# Substitutions in a nanobody against a Bacillota Se/S carrier-like protein

The starting design is a 125-residue nanobody that sits with its CDR2 and CDR3 loops against strands and loops near the end of the target sequence. The target is a putative Se/S carrier protein-like domain-containing protein from Bacillota, possibly just one domain of it. Every structure and effect here is predicted, and none is measured.

Target: MEEYLITARSVTHAQRMAQALERRGLHTVVARAPMGLTGKGCGYVLRLRGREKAAAAWGLLREMGFSPAQVFQRWDDGYSEVEL

Starting design: QVQLQESGGGLVQPGGSLRLSCAASGFTFSDYGMSWVRQAPGEGREWVSYISSRSGRTYYADSVKGRFTIARDNVKNTLYLLMDSLKSDDTAVYYCARARLIQNLGRTWTNADVWGQGTQVTVSS

Backbone model:
Amino acid sequence: MEEYLITARSVTHAQRMAQALERRGLHTVVARAPMGLTGKGCGYVLRLRGREKAAAAWGLLREMGFSPAQVFQRWDDGYSEVEL
Amino acid sequence: QVQLQESGGGLVQPGGSLRLSCAASGFTFSDYGMSWVRQAPGEGREWVSYISSRSGRTYYADSVKGRFTIARDNVKNTLYLLMDSLKSDDTAVYYCARARLIQNLGRTWTNADVWGQGTQVTVSS
Repeated sequence: MEEYLITARSVTHAQRMAQALERRGLHTVVARAPMGLTGKGCGYVLRLRGREKAAAAWGLLREMGFSPAQVFQRWDDGYSEVEL
Repeated sequence: QVQLQESGGGLVQPGGSLRLSCAASGFTFSDYGMSWVRQAPGEGREWVSYISSRSGRTYYADSVKGRFTIARDNVKNTLYLLMDSLKSDDTAVYYCARARLIQNLGRTWTNADVWGQGTQVTVSS
């Protein structure tokens, strides 16, 4: 399954989002963002495997009012923004 | 048949402006990110700008930031590049491309699977 990253503006924001998803049965991993991913020095992401899980997480976070900024898909040569 | 066709190139004086257009056909335009890439005589291709499929998020190479604006019209299936404050260094063939924006280790570029034939922009006194 392909890896997806949902961006967060801080470790606290990432942790809150991860905890909210966990309560809905969606496991994610909070990690530091890959270097230069957003161009803004955003430090953290939620990592998920598989498009269906990433889309569910993205939808739930927006429904719950967290307003995550971007989703990326990992490729062999880097990361590409996707719109779920 | 997937096609991209650029237009709007020409000769312009330094400090001038041009608007490039790229007509897309043969695919669902609104599902794909799009980019402009340029190639000056005797040089490799240089990524210029990218716009995401639906959210309209835009990205620019440092060399054109503040001077160029990328835009898209998903109803007309058309990509645009508005070029202001043109310099001689902007002289190149400009290509429209269907692409993904790739970011790695602080670097940004695009990987494209469909290209147009290009339109010439010449900035000369």

Numbering is sequential along each chain, and residues are the binder's unless assigned to the target. In CDR2, Ser52 through Ser55 hydrogen-bond to target Glu83, Arg57 forms a salt bridge with target Glu81, and Tyr59 bonds to target Gln70 and Glu81. In CDR3, the backbones of Leu101 and Gln103 bond to target Ser80 and Tyr79 respectively. Arg100 rests on target Trp75, while Ile102, Asn104 and Asn111 gather around target Asp77.

Each variant is built from and compared with the reference, the best design so far.

## 1. Positions 52 and 105

What threonine in place of Ser52 and glutamate in place of Leu105 do is boost predicted binding. Position 52 trades its hydrogen bond to target Glu83 for glancing contact with target Glu81 and Glu83, and position 105 still only brushes target Met35. These contacts do not explain the gain. Both substitutions carry forward.

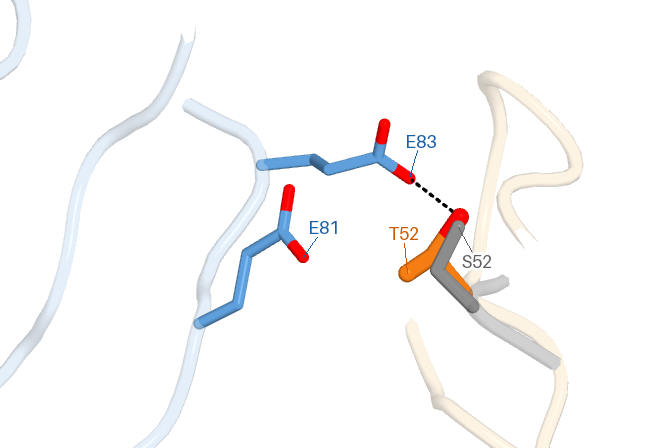
Threonine (orange) in place of Ser52 (gray), with target Glu81 and Glu83 (blue). Only one of the repeated predictions is pictured each time, with dashes for its possible hydrogen bonds; only those that persist from model to model count as bonds in the text.

## 2. Positions 101 and 102

Predicted affinity with isoleucine in place of Leu101 and leucine in place of Ile102: greatly reduced. In the reference, the Leu101 backbone bonds to target Ser80, and Ile102 lies against target Trp75, Asp77 and Gly78. The variant cannot be placed reliably. Only side-chain branching changes, which suggests that shape matters here beyond hydrophobicity.

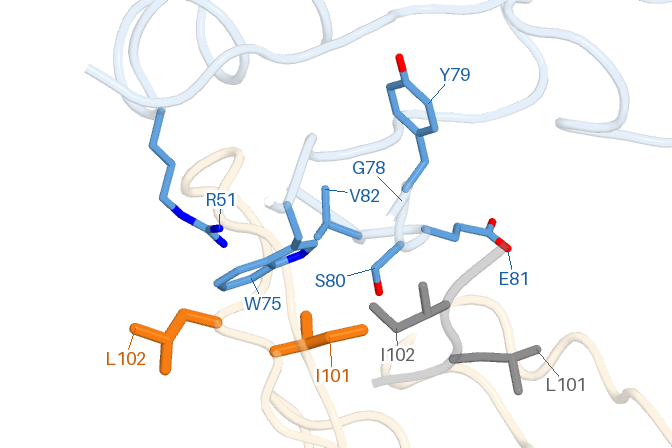
Ile101 and Leu102 laid onto the reference pose, with target Trp75, Gly78 and Ser80.

## 3. Positions 54 and 110

Here is the call for lysine in place of Arg54 and isoleucine in place of Thr110: predicted binding is up. Lys54 keeps the backbone bond to target Glu83 and leans on that residue, losing arginine's bond to its backbone. A positive charge thus stays beside the acid. Position 110 has no lasting target contact before or after, and the source of the gain is unclear. Both join the reference.

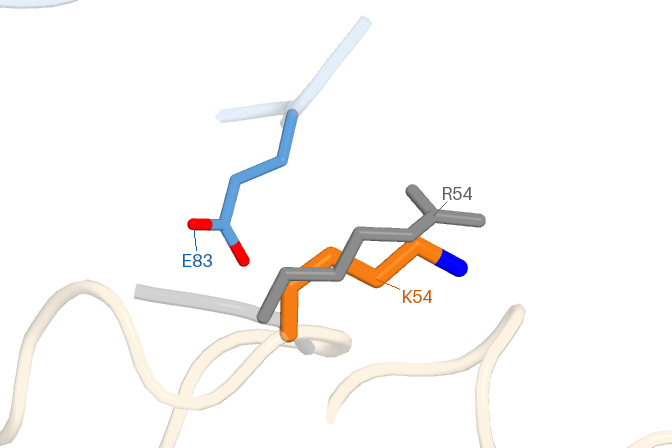
Lysine in place of Arg54, with target Glu83.

## 4. Positions 53 and 105

With proline in place of Ser53 and leucine in place of Glu105, the binder is expected to grip more loosely than the reference. Proline lacks an amide hydrogen, which plausibly costs position 53 its backbone bond to target Glu83. The reference's bonds from Thr52 and Lys54 to that glutamate also go. Leu105 still touches target Met35 but loses the backbone pairing that Glu105 now makes.

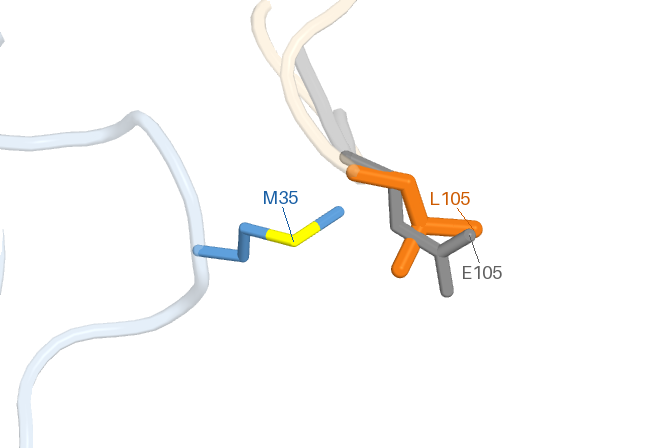
Leucine in place of Glu105, with target Met35.

## 5. Positions 100 and 101

Phenylalanine in place of Arg100 and aspartate in place of Leu101 sharply reduce predicted binding. The original pair engages target Trp75 and Ser80, whereas the variant finds no dependable orientation. Removing a positive charge and adding a negative one may suit this acidic surface poorly.

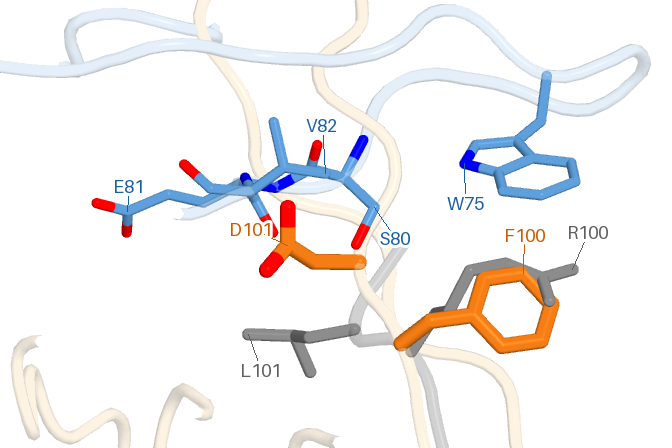
Phe100 and Asp101 laid onto the reference pose, with target Trp75, Ser80 and Glu81.

## 6. Positions 105 and 110

Modelled affinity with leucine in place of Glu105 and asparagine in place of Ile110: much lower. Glu105 pairs with the backbone of target Met35, while Ile110 has no stable target contact. The variant's placement is uncertain, so an indirect effect of position 110 on loop shape is only a possibility.

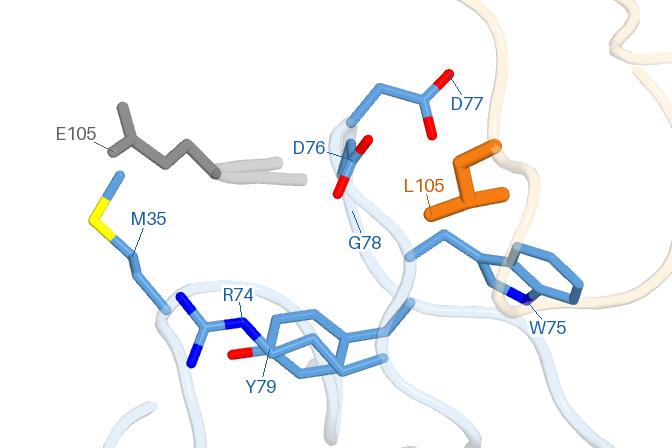
Leu105 laid onto the reference pose, with target Met35 and Arg74 through Tyr79.

## 7. Positions 101 and 103

The call for asparagine in place of Leu101 and tyrosine in place of Gln103: computed binding is far down. The reference bonds to target Ser80 and Tyr79 through these backbones, and no trustworthy complex emerges for the variant. The original side chains may help hold this segment in line.

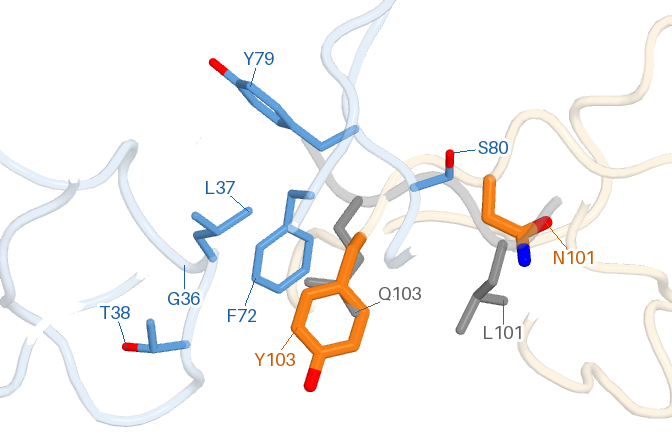
The Asn101 and Tyr103 substitutions, with target Phe72, Tyr79 and Ser80.

## 8. Positions 52 and 59

With serine in place of Thr52 and threonine in place of Tyr59, the predicted grip loosens. Ser52 retains the hydrogen bond to target Glu83, though not threonine's packing. Thr59, probably too short to reach, loses tyrosine's bonds to target Gln70 and Glu81. Arg57 also stops packing against those residues, as does Arg100 against target Ser80.

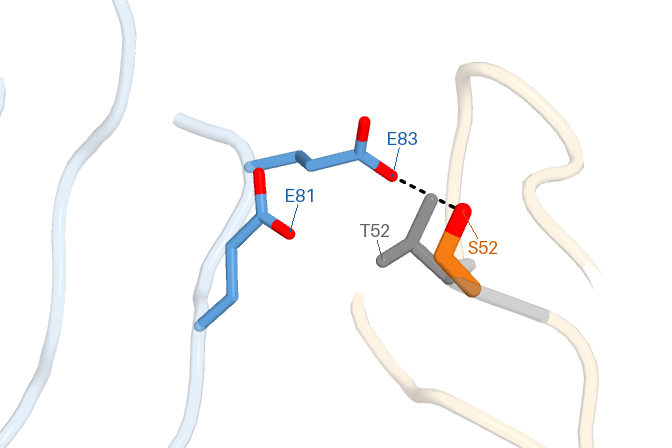
Serine in place of Thr52, with target Glu81 and Glu83.

## 9. Positions 100 and 106

What tyrosine in place of Arg100 and serine in place of Gly106 do is reduce modelled binding. The binder sits differently: where arginine lies on target Trp75 and Ser80, tyrosine meets target Pro34 and Tyr79 and bonds to the target backbone at Pro34, Met35 and Leu37. Ser106 loses glycine's faint contact with target Met35 and Gly36. The new bonds apparently do not repay the rearrangement.

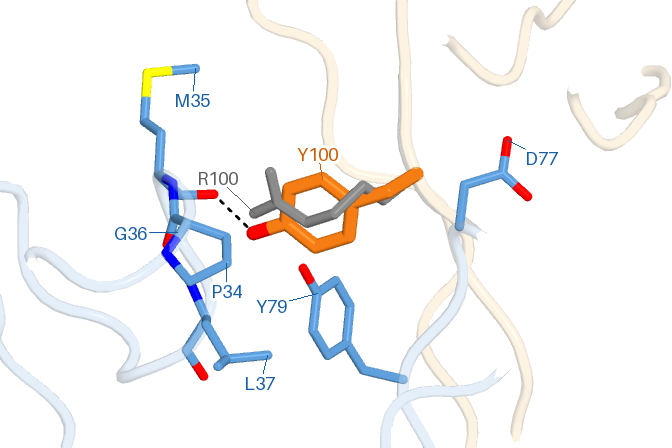
Tyrosine in place of Arg100, the old binder laid onto the new pose, with target Pro34, Met35, Leu37 and Tyr79.

## 10. Positions 57 and 102

Expected affinity with glutamate in place of Arg57 and tyrosine in place of Ile102: sharply reduced. No convincing binding mode remains. Glutamate may repel target Glu81, arginine's salt-bridge partner, and tyrosine may be too bulky for isoleucine's seat on target Trp75, Asp77 and Gly78.

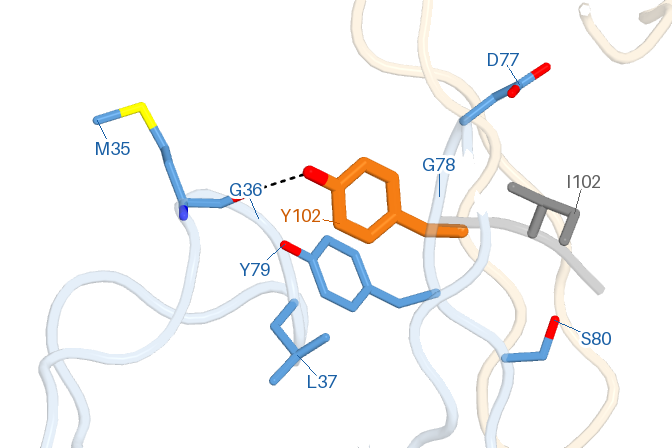
Tyrosine in place of Ile102, with target Asp77 through Ser80.

## 11. Positions 100 and 101

For methionine in place of Arg100 and threonine in place of Leu101, the prediction is that binding falls steeply. The model cannot settle where the binder sits, leaving the contacts with target Trp75 and Ser80 in doubt. No acid is introduced, so charge repulsion alone cannot explain the losses at this pair.

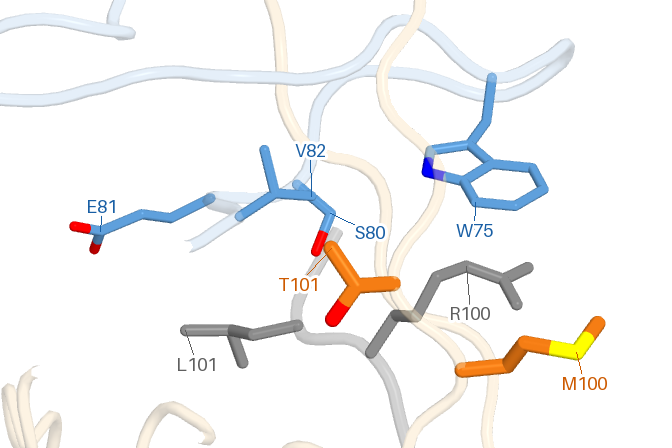
Met100 and Thr101 laid onto the reference pose, with target Trp75 and Ser80.

## 12. Positions 103 and 104

With phenylalanine in place of Gln103 and proline in place of Asn104, the binder is expected to hold far more loosely. Phe103 keeps the backbone pairing with target Tyr79 and adds contact with target Phe72. Pro104, however, loses asparagine's bond to the target Asp77 backbone and its packing there and on target Gly78. Ile102 also leaves target Trp75. These losses plausibly outweigh the aromatic contact.

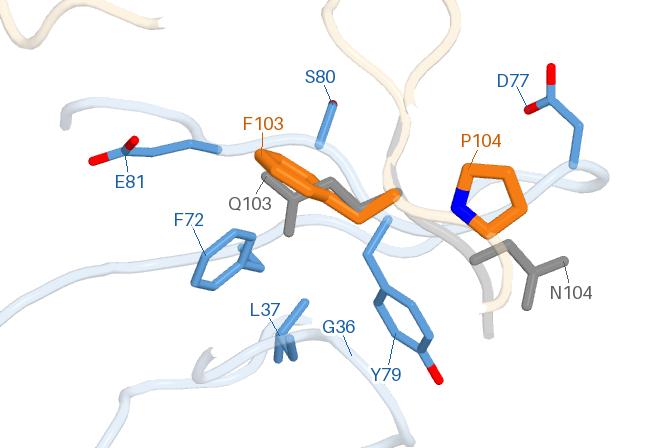
The Phe103 and Pro104 substitutions, with target Phe72, Asp77 and Tyr79.

## 13. Positions 57 and 103

Leucine in place of Arg57 and tryptophan in place of Gln103 reduce computed binding. Leu57 still touches target Glu81 but gives up the salt bridge, the bond to the target Ala69 backbone and contact with target Gln70. Trp103 stays paired with target Tyr79 and reaches target Leu37 and Phe72, while Ile102 leaves target Trp75. Extra hydrophobic contact again seems insufficient.

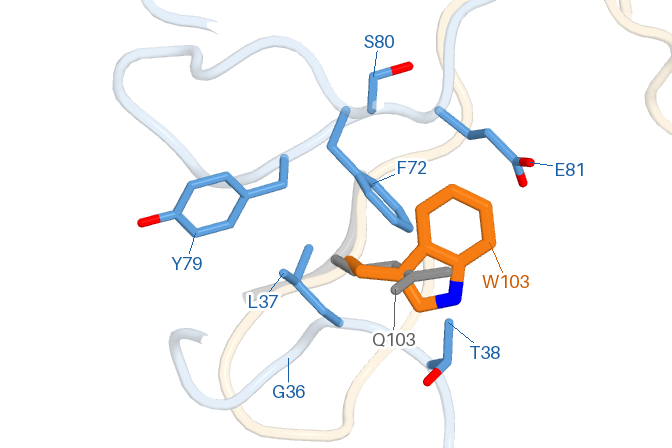
Tryptophan in place of Gln103, with target Leu37, Phe72 and Tyr79.

## 14. Positions 50 and 100

Predicted affinity with arginine in place of Tyr50 and histidine in place of Arg100: greatly reduced. Tyr50 only grazes target Ser80, while Arg100 lies against it and target Trp75. The variant has no reliable placement, suggesting that a charge at position 50 cannot stand in for Arg100.

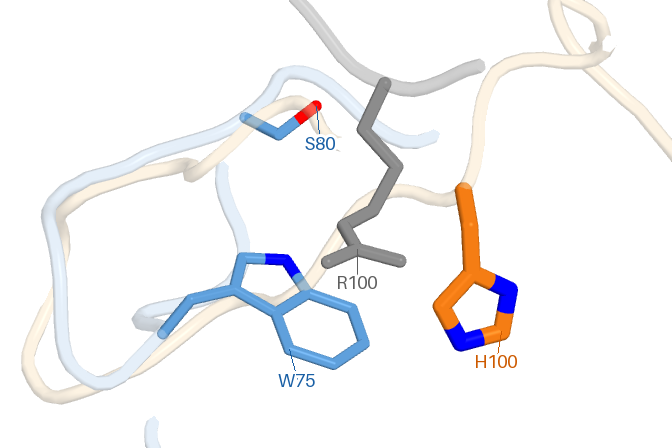
His100 laid onto the reference pose, with target Trp75 and Ser80.

## 15. Positions 52 and 101

The call for asparagine in place of Thr52 and isoleucine in place of Leu101: modelled binding is far down. Asn52 touches target Glu83 without threonine's hydrogen bond. Ile101 keeps its backbone bond to target Ser80, but the binder shifts, and Lys54, Arg100 and Ile102 lose packing against target Glu83, Ser80 and Trp75 respectively. Either substitution could drive the shift.

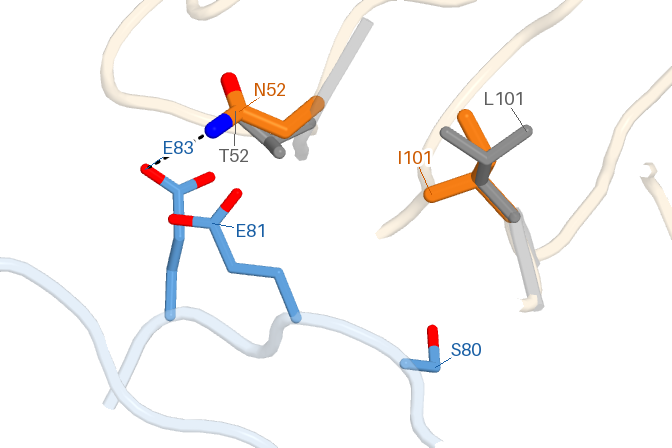
The Asn52 and Ile101 substitutions, with target Ser80, Glu81 and Glu83.

## 16. Positions 101 and 105

With valine in place of Leu101 and isoleucine in place of Glu105, the predicted grip is much looser. The reference's backbone bonds to target Ser80 and Met35 give way to an uncertain arrangement. Both new side chains branch close to the backbone, which might distort the loop.

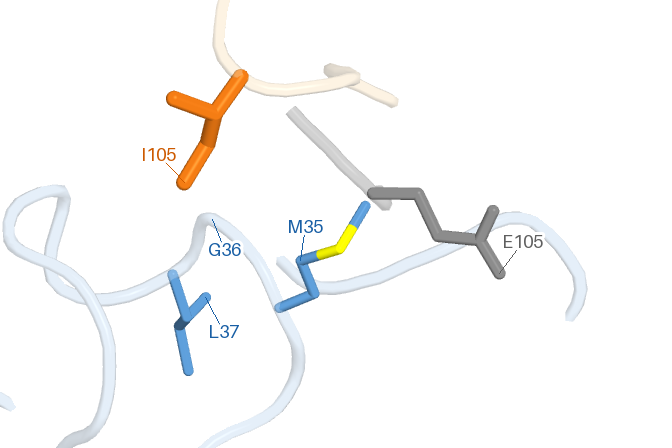
Ile105 laid onto the reference pose, with target Met35, Gly36 and Leu37.

## 17. Positions 57 and 100

What leucine in place of both Arg57 and Arg100 does is cut predicted binding severely. The arginines engage target Glu81 and Trp75 respectively, among other residues, and without them no credible complex emerges. Shorter reach and lost positive charge may both contribute.

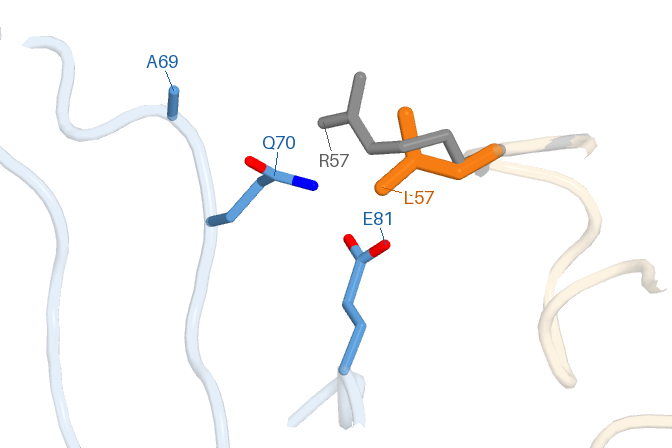
Leu57 laid onto the reference pose, with target Ala69, Gln70 and Glu81.

## 18. Positions 57 and 109

Computed affinity with serine in place of Arg57 and phenylalanine in place of Trp109: improved. Ser57 replaces the salt bridge to target Glu81 with a hydrogen bond and drops the contacts with target Ala69 and Gln70. Phe109 rests on target Asp77 as tryptophan does. Ile102 leaves target Trp75 here too, so neither that contact nor the salt bridge appears essential. The contacts leave the gain unexplained. Both substitutions are kept.

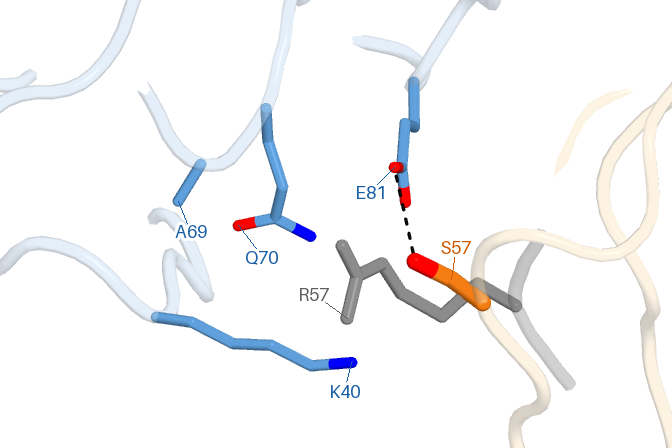
Serine in place of Arg57, with target Ala69, Gln70 and Glu81.

## What the target wants from a binder

Variant 18 is the best overall, carrying Thr52, Lys54, Ser57, Glu105, Phe109 and Ile110. It is predicted to bind far better than the starting design, with moderate confidence in its interface.

Final design: QVQLQESGGGLVQPGGSLRLSCAASGFTFSDYGMSWVRQAPGEGREWVSYITSKSGSTYYADSVKGRFTIARDNVKNTLYLLMDSLKSDDTAVYYCARARLIQNEGRTFINADVWGQGTQVTVSS

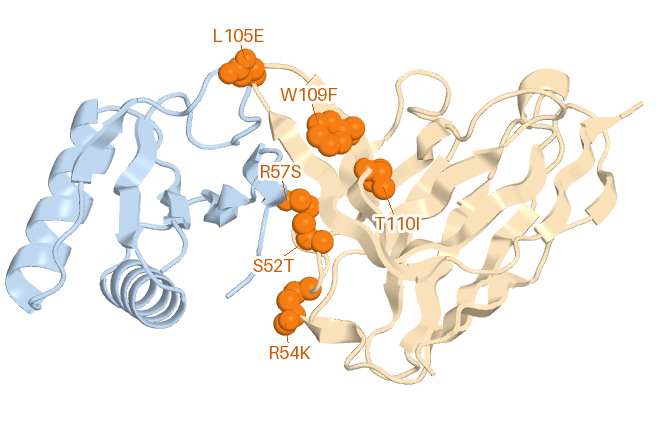
The final complex, with the target pale blue, the binder pale orange and side chains changed from the start as orange spheres.

Because substitutions come in pairs, preferences at single positions are inferences. In CDR2, the predictions favor Thr52 and the backbone of residues 53 to 56 cradling target Glu83, with lysine at 54. A small hydroxyl side chain at 57 suits target Glu81, and tyrosine at 59 reaches both it and target Gln70.

In CDR3, they favor Arg100 on target Trp75 and Ser80, with Leu101 and Gln103 presenting their backbones to target Ser80 and Tyr79. Gln103 also bonds to the target Thr38 backbone. Hydrophobic Ile102 and Phe109 and polar Asn104 and Asn111 surround target Asp77.

The predictions disfavor every variant that replaces Arg100, Leu101 or Ile102, even conservatively. They also weigh against proline at 53 or 104, aromatics at 103, leucine or isoleucine at 105, glutamate or leucine at 57, and shortening Tyr59.